# Editing a minibinder against a NERD domain-containing protein

The target was a NERD domain-containing protein.

Target sequence: MNAFEDIVALYLEENGYWVRQHVKVHNITKEDKVILERPSLPTPEIDIVAYEVSSNTLVLVEVKSLLDSYGVHYYAVSGSGNSNSDKADARKYRLFNDDGFRKIITERLREEYLGAGLINAETSISYALVAGNIATTWDEEKLKEYFKLKEWRLILPEDIRKGIRELAKKGWEDSVVVMTAKLVKEVKPL

Starting binder: MSEEILEFILVVQFLAETFEDEVGEEFSEEAVKQLVIEIAEHQGKDLSEEEIEEIVKEVLKRMKQ

The two are predicted to dock like this:
Amino acid sequence: MNAFEDIVALYLEENGYWVRQHVKVHNITKEDKVILERPSLPTPEIDIVAYEVSSNTLVLVEVKSLLDSYGVHYYAVSGSGNSNSDKADARKYRLFNDDGFRKIITERLREEYLGAGLINAETSISYALVAGNIATTWDEEKLKEYFKLKEWRLILPEDIRKGIRELAKKGWEDSVVVMTAKLVKEVKPL
Amino acid sequence: MSEEILEFILVVQFLAETFEDEVGEEFSEEAVKQLVIEIAEHQGKDLSEEEIEEIVKEVLKRMKQ
Repeated sequence: MNAFEDIVALYLEENGYWVRQHVKVHNITKEDKVILERPSLPTPEIDIVAYEVSSNTLVLVEVKSLLDSYGVHYYAVSGSGNSNSDKADARKYRLFNDDGFRKIITERLREEYLGAGLINAETSISYALVAGNIATTWDEEKLKEYFKLKEWRLILPEDIRKGIRELAKKGWEDSVVVMTAKLVKEVKPL
Repeated sequence: MSEEILEFILVVQFLAETFEDEVGEEFSEEAVKQLVIEIAEHQGKDLSEEEIEEIVKEVLKRMKQ
């Protein structure tokens, strides 16, 4: 169970998406594994698959945990780093830096969802990265530029914080938020 | 400390800091404890009283850094 991923799923649901978590991509063929040069590729799993009805868009979402103390960094996500460390980290972000991997995953998921009636032939597929931490301000700036160029979504920790605060302001009726705020004021020493 | 518990601590910290910004006041130990209890219940976690106290202590320590 990934606690941060659950928060992200709530955020997406409150912002106009239907979500599924821990989505396996079935039907990766032997031929797919050869093209990817990965004959032992395990069944791929997408952290969140989010469907936005208003735009008929299916978004494949990768969630990077708050546990990543170094943080999400540009050279890994873009696959443009030359060091052995950057190349090793880049394997964690194949959805964003490996065109072959992304195309295969997307096509197999599209086939499955189209066949099951979950999307239609007109449904667009796009990608999102949710970062629990970003390594540096420079990385954040480069990642924004990269995702804008690709027309993909980048969701930063502050974006999630703003979403949570907006839910609280709209009178989000879950008593946890309101009760916690009241307890802060009541327990403070006089 | 397991990775699962550490991630839970980081999520509670993330939410508590977000709510402190909204409220404009620091959260007390009791407010953080209530947040831990409510989030754990929402996620179906079965935490002992001792585990809850340890988590609260760690969250408060991290929020003061």

All structures and effects on binding were predicted by a model, not measured.

## L6F/F27I/Q43F

Binder L6, in helix 1, lay against target L67, while loop residue F27 touched target T180 and V184, and Q43, in helix 2, met target A3. By the model, the triple mutant was about as likely to bind as the start, which remained the running best. Its pose was too uncertain to interpret.

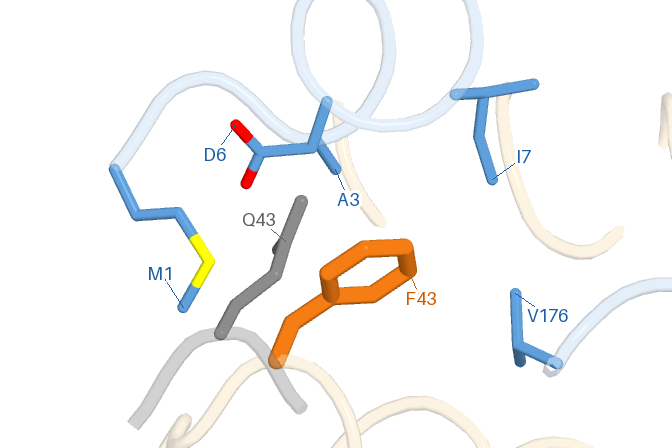
Q43F near target A3, D6 and I7, with the old side chain gray, the new one orange and target residues blue. In every panel, a dashed line is a polar contact in that particular model; some don't hold up in repeat predictions, and the text doesn't count them.

## V11S

Binder V11, in helix 1, rested on target A3 and F4. Serine left the predicted likelihood of binding about level and was not kept. It still touched A3 and hydrogen-bonded to the F4 backbone, suggesting that a small polar group could replace some hydrophobic packing here.

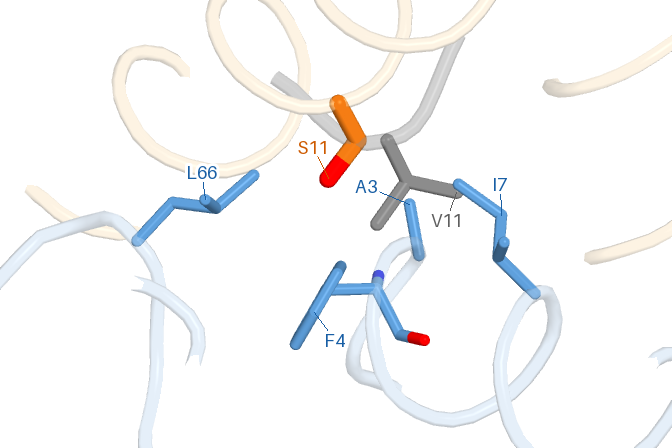
V11S beside target A3, F4, I7 and L66.

## T18S

In helix 1, binder T18 hydrogen-bonded to target R161 and packed against it and I164. The serine mutant was judged about equally likely to bind and was set aside. It kept both packing partners but traded the R161 hydrogen bond for a backbone one to target R165, perhaps an even exchange.

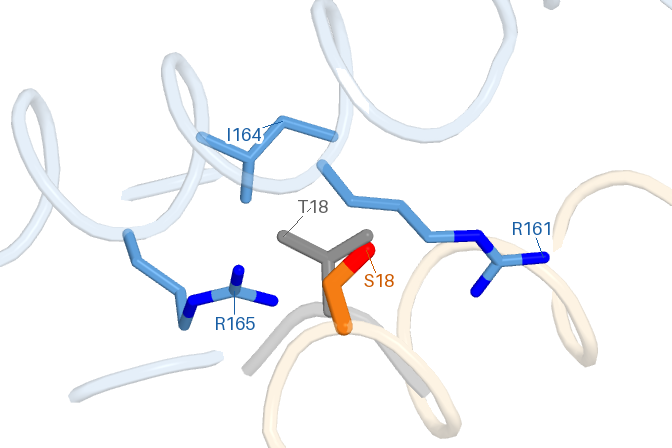
T18S among target R161, I164 and R165.

## L6V

This edit shortened binder L6, the neighbor of target L67. The modelled chance of binding hardly moved, and leucine stayed. Valine could not be placed reliably, so contacts offered no explanation.

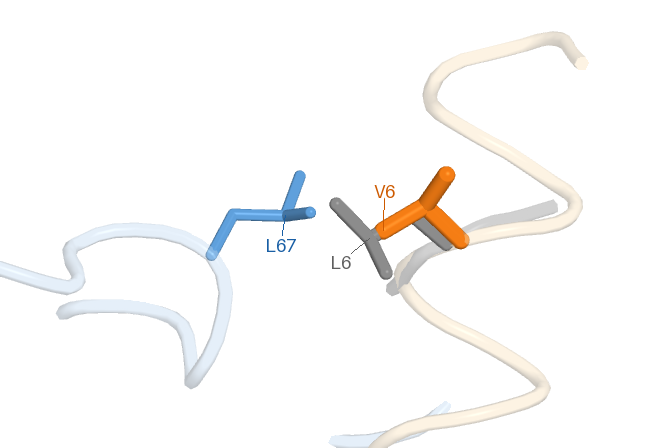
L6V next to target L67.

## F14V/E25L/E30W

Binder F14, in helix 1, packed against target L66, I160 and R161. Loop residue E25 touched target K188, and E30, in helix 2, touched target V187. The model found this mutant less likely to bind, and it was dropped. No dependable pose emerged. Losing the aromatic ring was a plausible cause, though inseparable from the other edits.

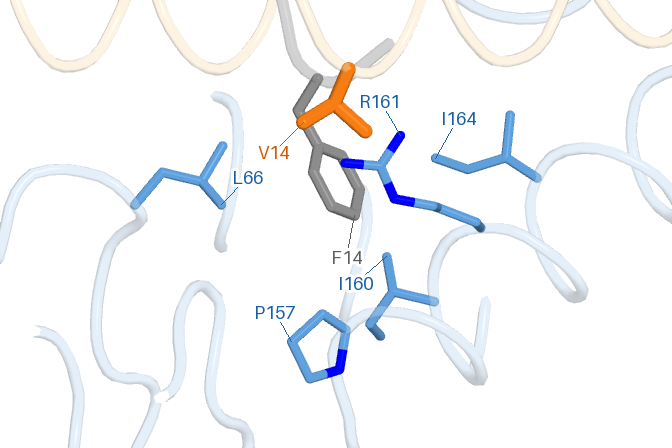
F14V facing target L66, I160 and R161.

## Q43N

Binder Q43, which touched target A3, lost one methylene group. Binding was predicted to be about as likely as before, so the start remained the running best. Asparagine's contacts were unresolved.

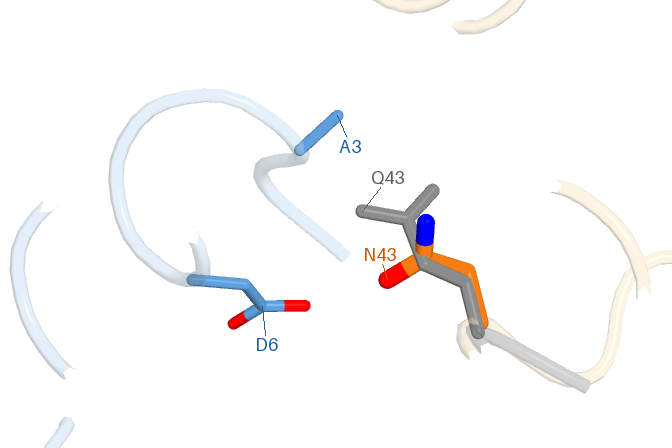
Q43N, laid onto the earlier design's pose, near target A3 and D6.

## H42F

Binder H42, in helix 2, had no lasting contact with the target. With phenylalanine there, the design was more likely to bind, by the model, and became the running best. The new ring packed against target D6. It probably extended the interface because a nonpolar ring is less costly to bury than histidine.

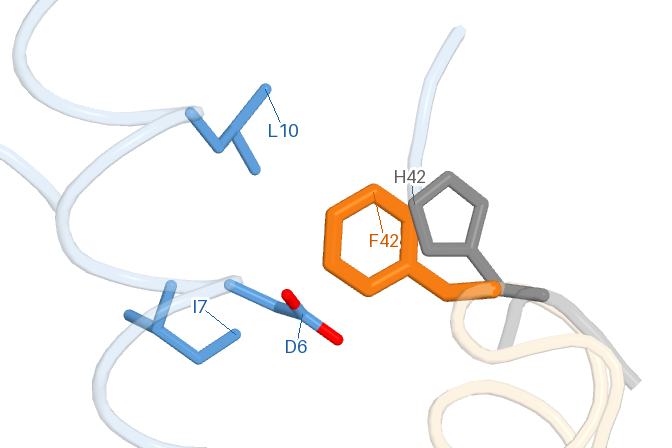
H42F alongside target D6, I7 and L10.

## F14L

Binder F14 now touched target L66, P157, I160 and R161, with a backbone hydrogen bond to R161. Leucine made predicted binding far less likely and was rejected. The mutant had no reliable pose, but hydrophobicity alone seemed insufficient: this broad patch probably needed the reach and flat face of a ring.

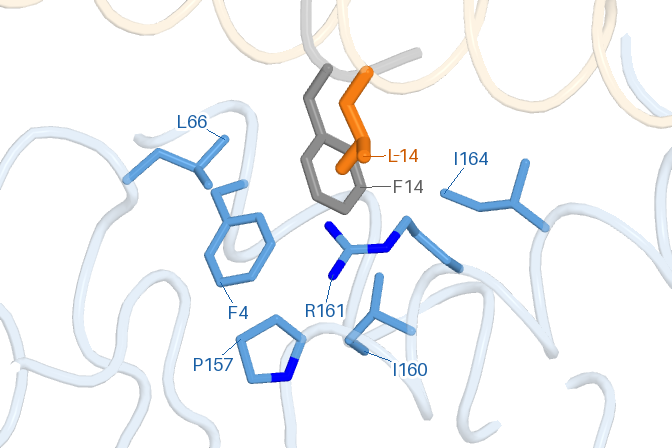
F14L amid target L66, P157, I160 and R161.

## E7Q/E17D/Q43M

In helix 1, binder E7 hydrogen-bonded to the backbone of target A3 and F4, while binder E17 only grazed target R161. Binder Q43 touched target A3 and now hydrogen-bonded to target D6. The model rated the mutant far less likely to bind, and it was discarded. With three edits and no settled pose, the cause could not be assigned.

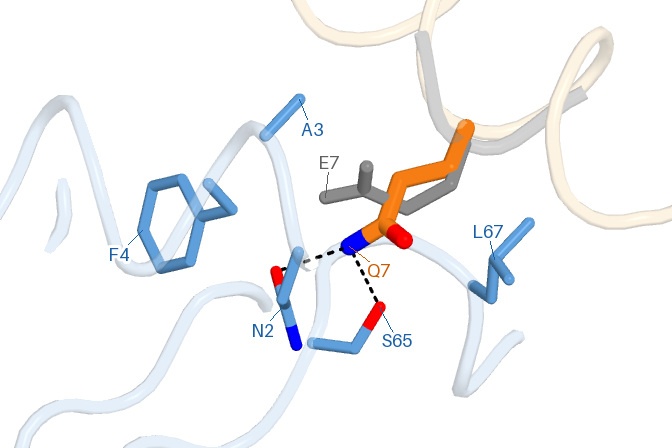
E7Q near target N2, A3, F4 and L67.

## E7N

Besides its hydrogen bonds, binder E7 made packing contacts with target N2, A3 and L67. Asparagine lowered the modelled likelihood of binding and was not retained. Its placement was uncertain, but a shorter, neutral side chain may have been a poorer partner for the target backbone.

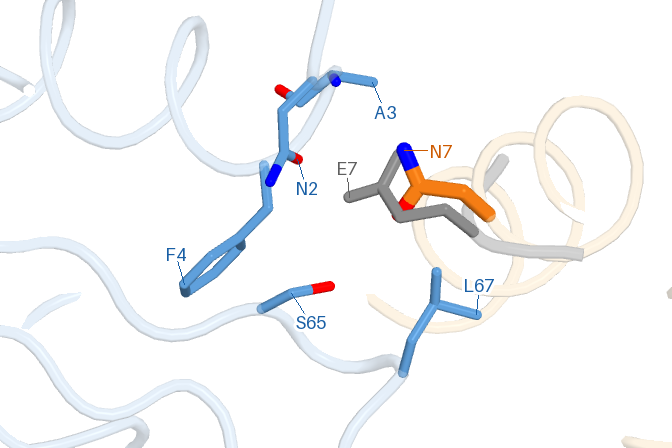
E7N beside target N2, A3, F4 and L67.

## Q34K

Binder Q34, in helix 2, had touched target L183 at the start but had no steady partner in the running best. The lysine mutant came out less likely to bind in the model, so glutamine stayed. Lysine did pack against L183, and the contacts therefore did not explain the loss.

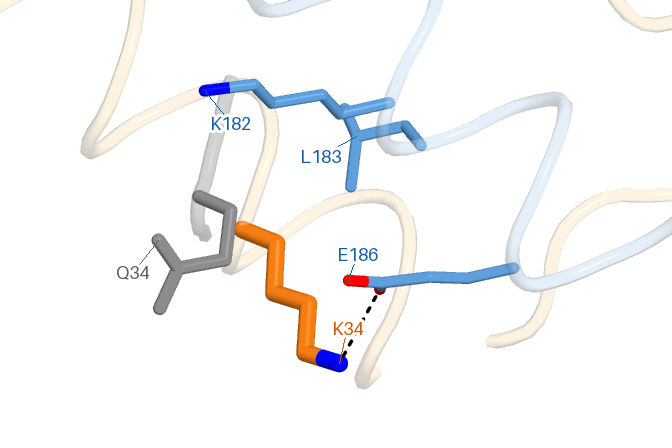
Q34K near target K182, L183 and E186.

## E7Q

This edit kept the length of binder E7, the partner of the target A3 and F4 backbone, but removed its charge. By the model, the mutant was far less likely to bind, and glutamate was retained. No trustworthy pose resulted, but this edit alone could account for the loss with E7Q/E17D/Q43M. Backbone NH groups at the start of a helix favor a negative partner, which may explain why both amides fell short.

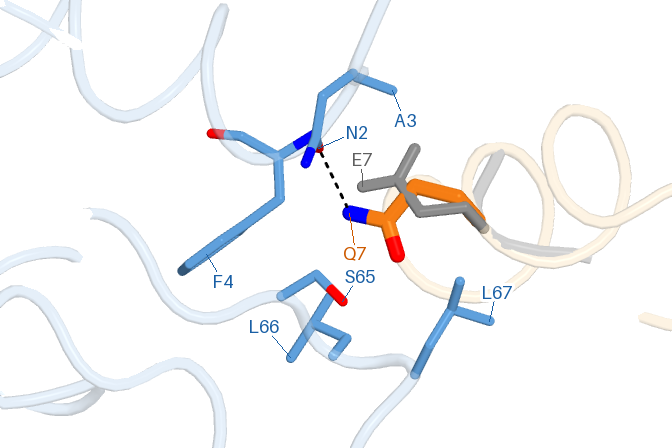
E7Q facing target N2, A3, F4 and L67.

## E7Y/L15F/T18I

All three edits lay in helix 1. Binder E7 held the target backbone at A3 and F4, binder L15 touched target I164, and binder T18 contacted target R161 and R165. Predicted binding became far less likely, leaving the running best unchanged. The pose was unresolved. Losing the carboxylate may have sufficed, though added bulk at 15 or the missing hydroxyl at 18 could have contributed.

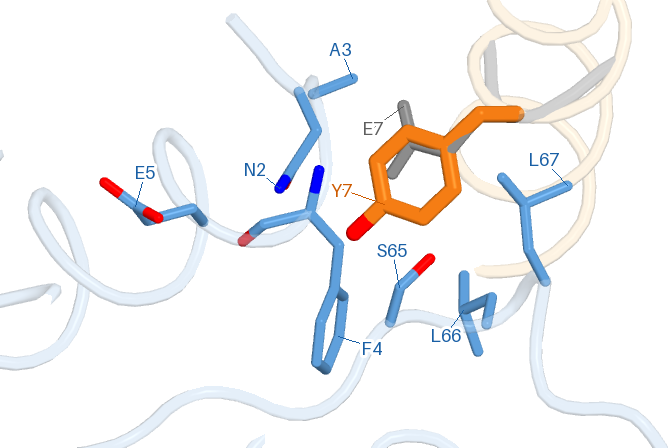
E7Y, laid onto the earlier design's pose, near target N2, A3 and F4.

## V11T/L35I/D46K

Binder V11 sat against target A3 and F4, whereas binder L35, in helix 2, and D46, in a loop, lacked steady target contacts. This mutant was more likely to bind, according to the model, and all three edits joined H42F in the running best.

Binder T11 touched target A3 and hydrogen-bonded to the F4 backbone, binder I35 packed against target T180 and V184, and binder K46 found no regular partner. Serine at 11 had made the same hydrogen bond without a gain, hinting that the new hydrophobic packing mattered, but no mutant isolated it.

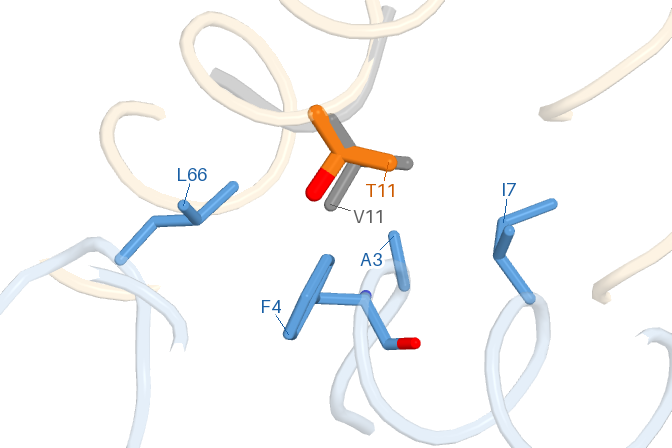
V11T beside target A3, F4, I7 and L66.

## L10D/F14L/T18D

In helix 1, binder L10 covered target L66 and L67. Binder F14 occupied the patch around target F4, L66 and I160, and binder T18 hydrogen-bonded to target R161. The model made this mutant far less likely to bind, and it was dropped. It lacked a credible pose. F14L had already been damaging alone, and aspartate beside the target's leucines may have added the cost of burying a charge.

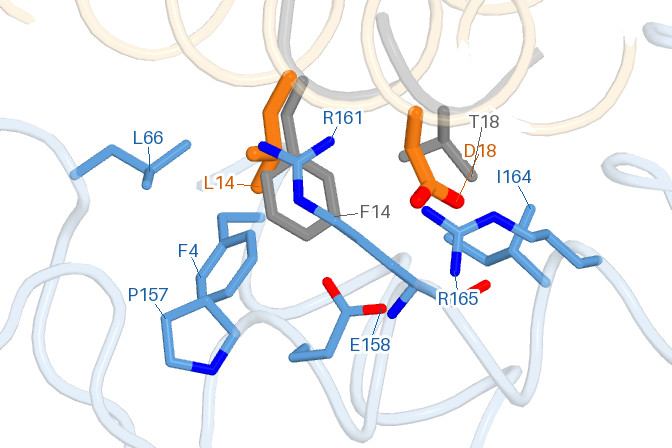
F14L and T18D, laid onto the earlier design's pose, near target F4, L66, R161 and I164.

## K45R

Binder K45, in the loop after helix 2, made no consistent target contact. Arginine raised the predicted likelihood of binding and was kept. It packed against target M1, while binder T18 regained a contact with target R165. The broad guanidinium group may have offered methionine a better surface than lysine did.

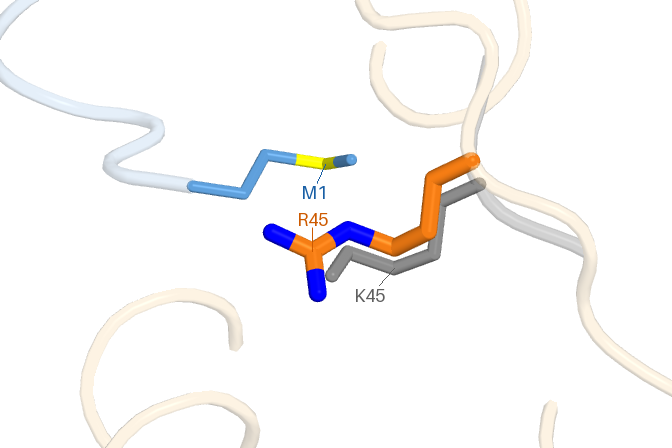
K45R next to target M1.

## The final design

The overall best carried V11T/L35I/H42F/K45R/D46K and was, by the model, far more likely to bind than the start, with a confidently predicted interface.

Final binder: MSEEILEFILTVQFLAETFEDEVGEEFSEEAVKQIVIEIAEFQGRKLSEEEIEEIVKEVLKRMKQ

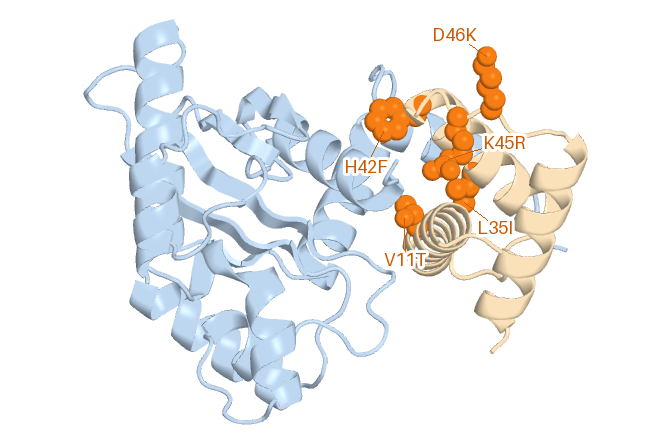
The final complex, with the target pale blue, the binder pale orange and side chains that differ from the start as orange spheres.

## What the target wanted from a binder

The predictions favored two anchors on binder helix 1: glutamate at 7, against the backbone of target A3 and F4, and phenylalanine at 14, against target F4, L66, I160, R161 and I164. Around them, binder L10, L15 and F19 supplied hydrophobic packing, and binder E17 formed a salt bridge with target R161, though none was tested alone. Small side chains suited binder positions 11 and 18, where serine was tolerated.

Beyond that helix, the predictions favored phenylalanine at 42, which finally lay against target D6, L10 and V176, and arginine at 45, beside target M1. Isoleucine at 35 met target T180 and V184, but was supported only as part of a combined edit.

The changes to avoid, by the model, were neutralizing binder E7, replacing the ring at 14 with a smaller aliphatic side chain, and placing lysine at 34.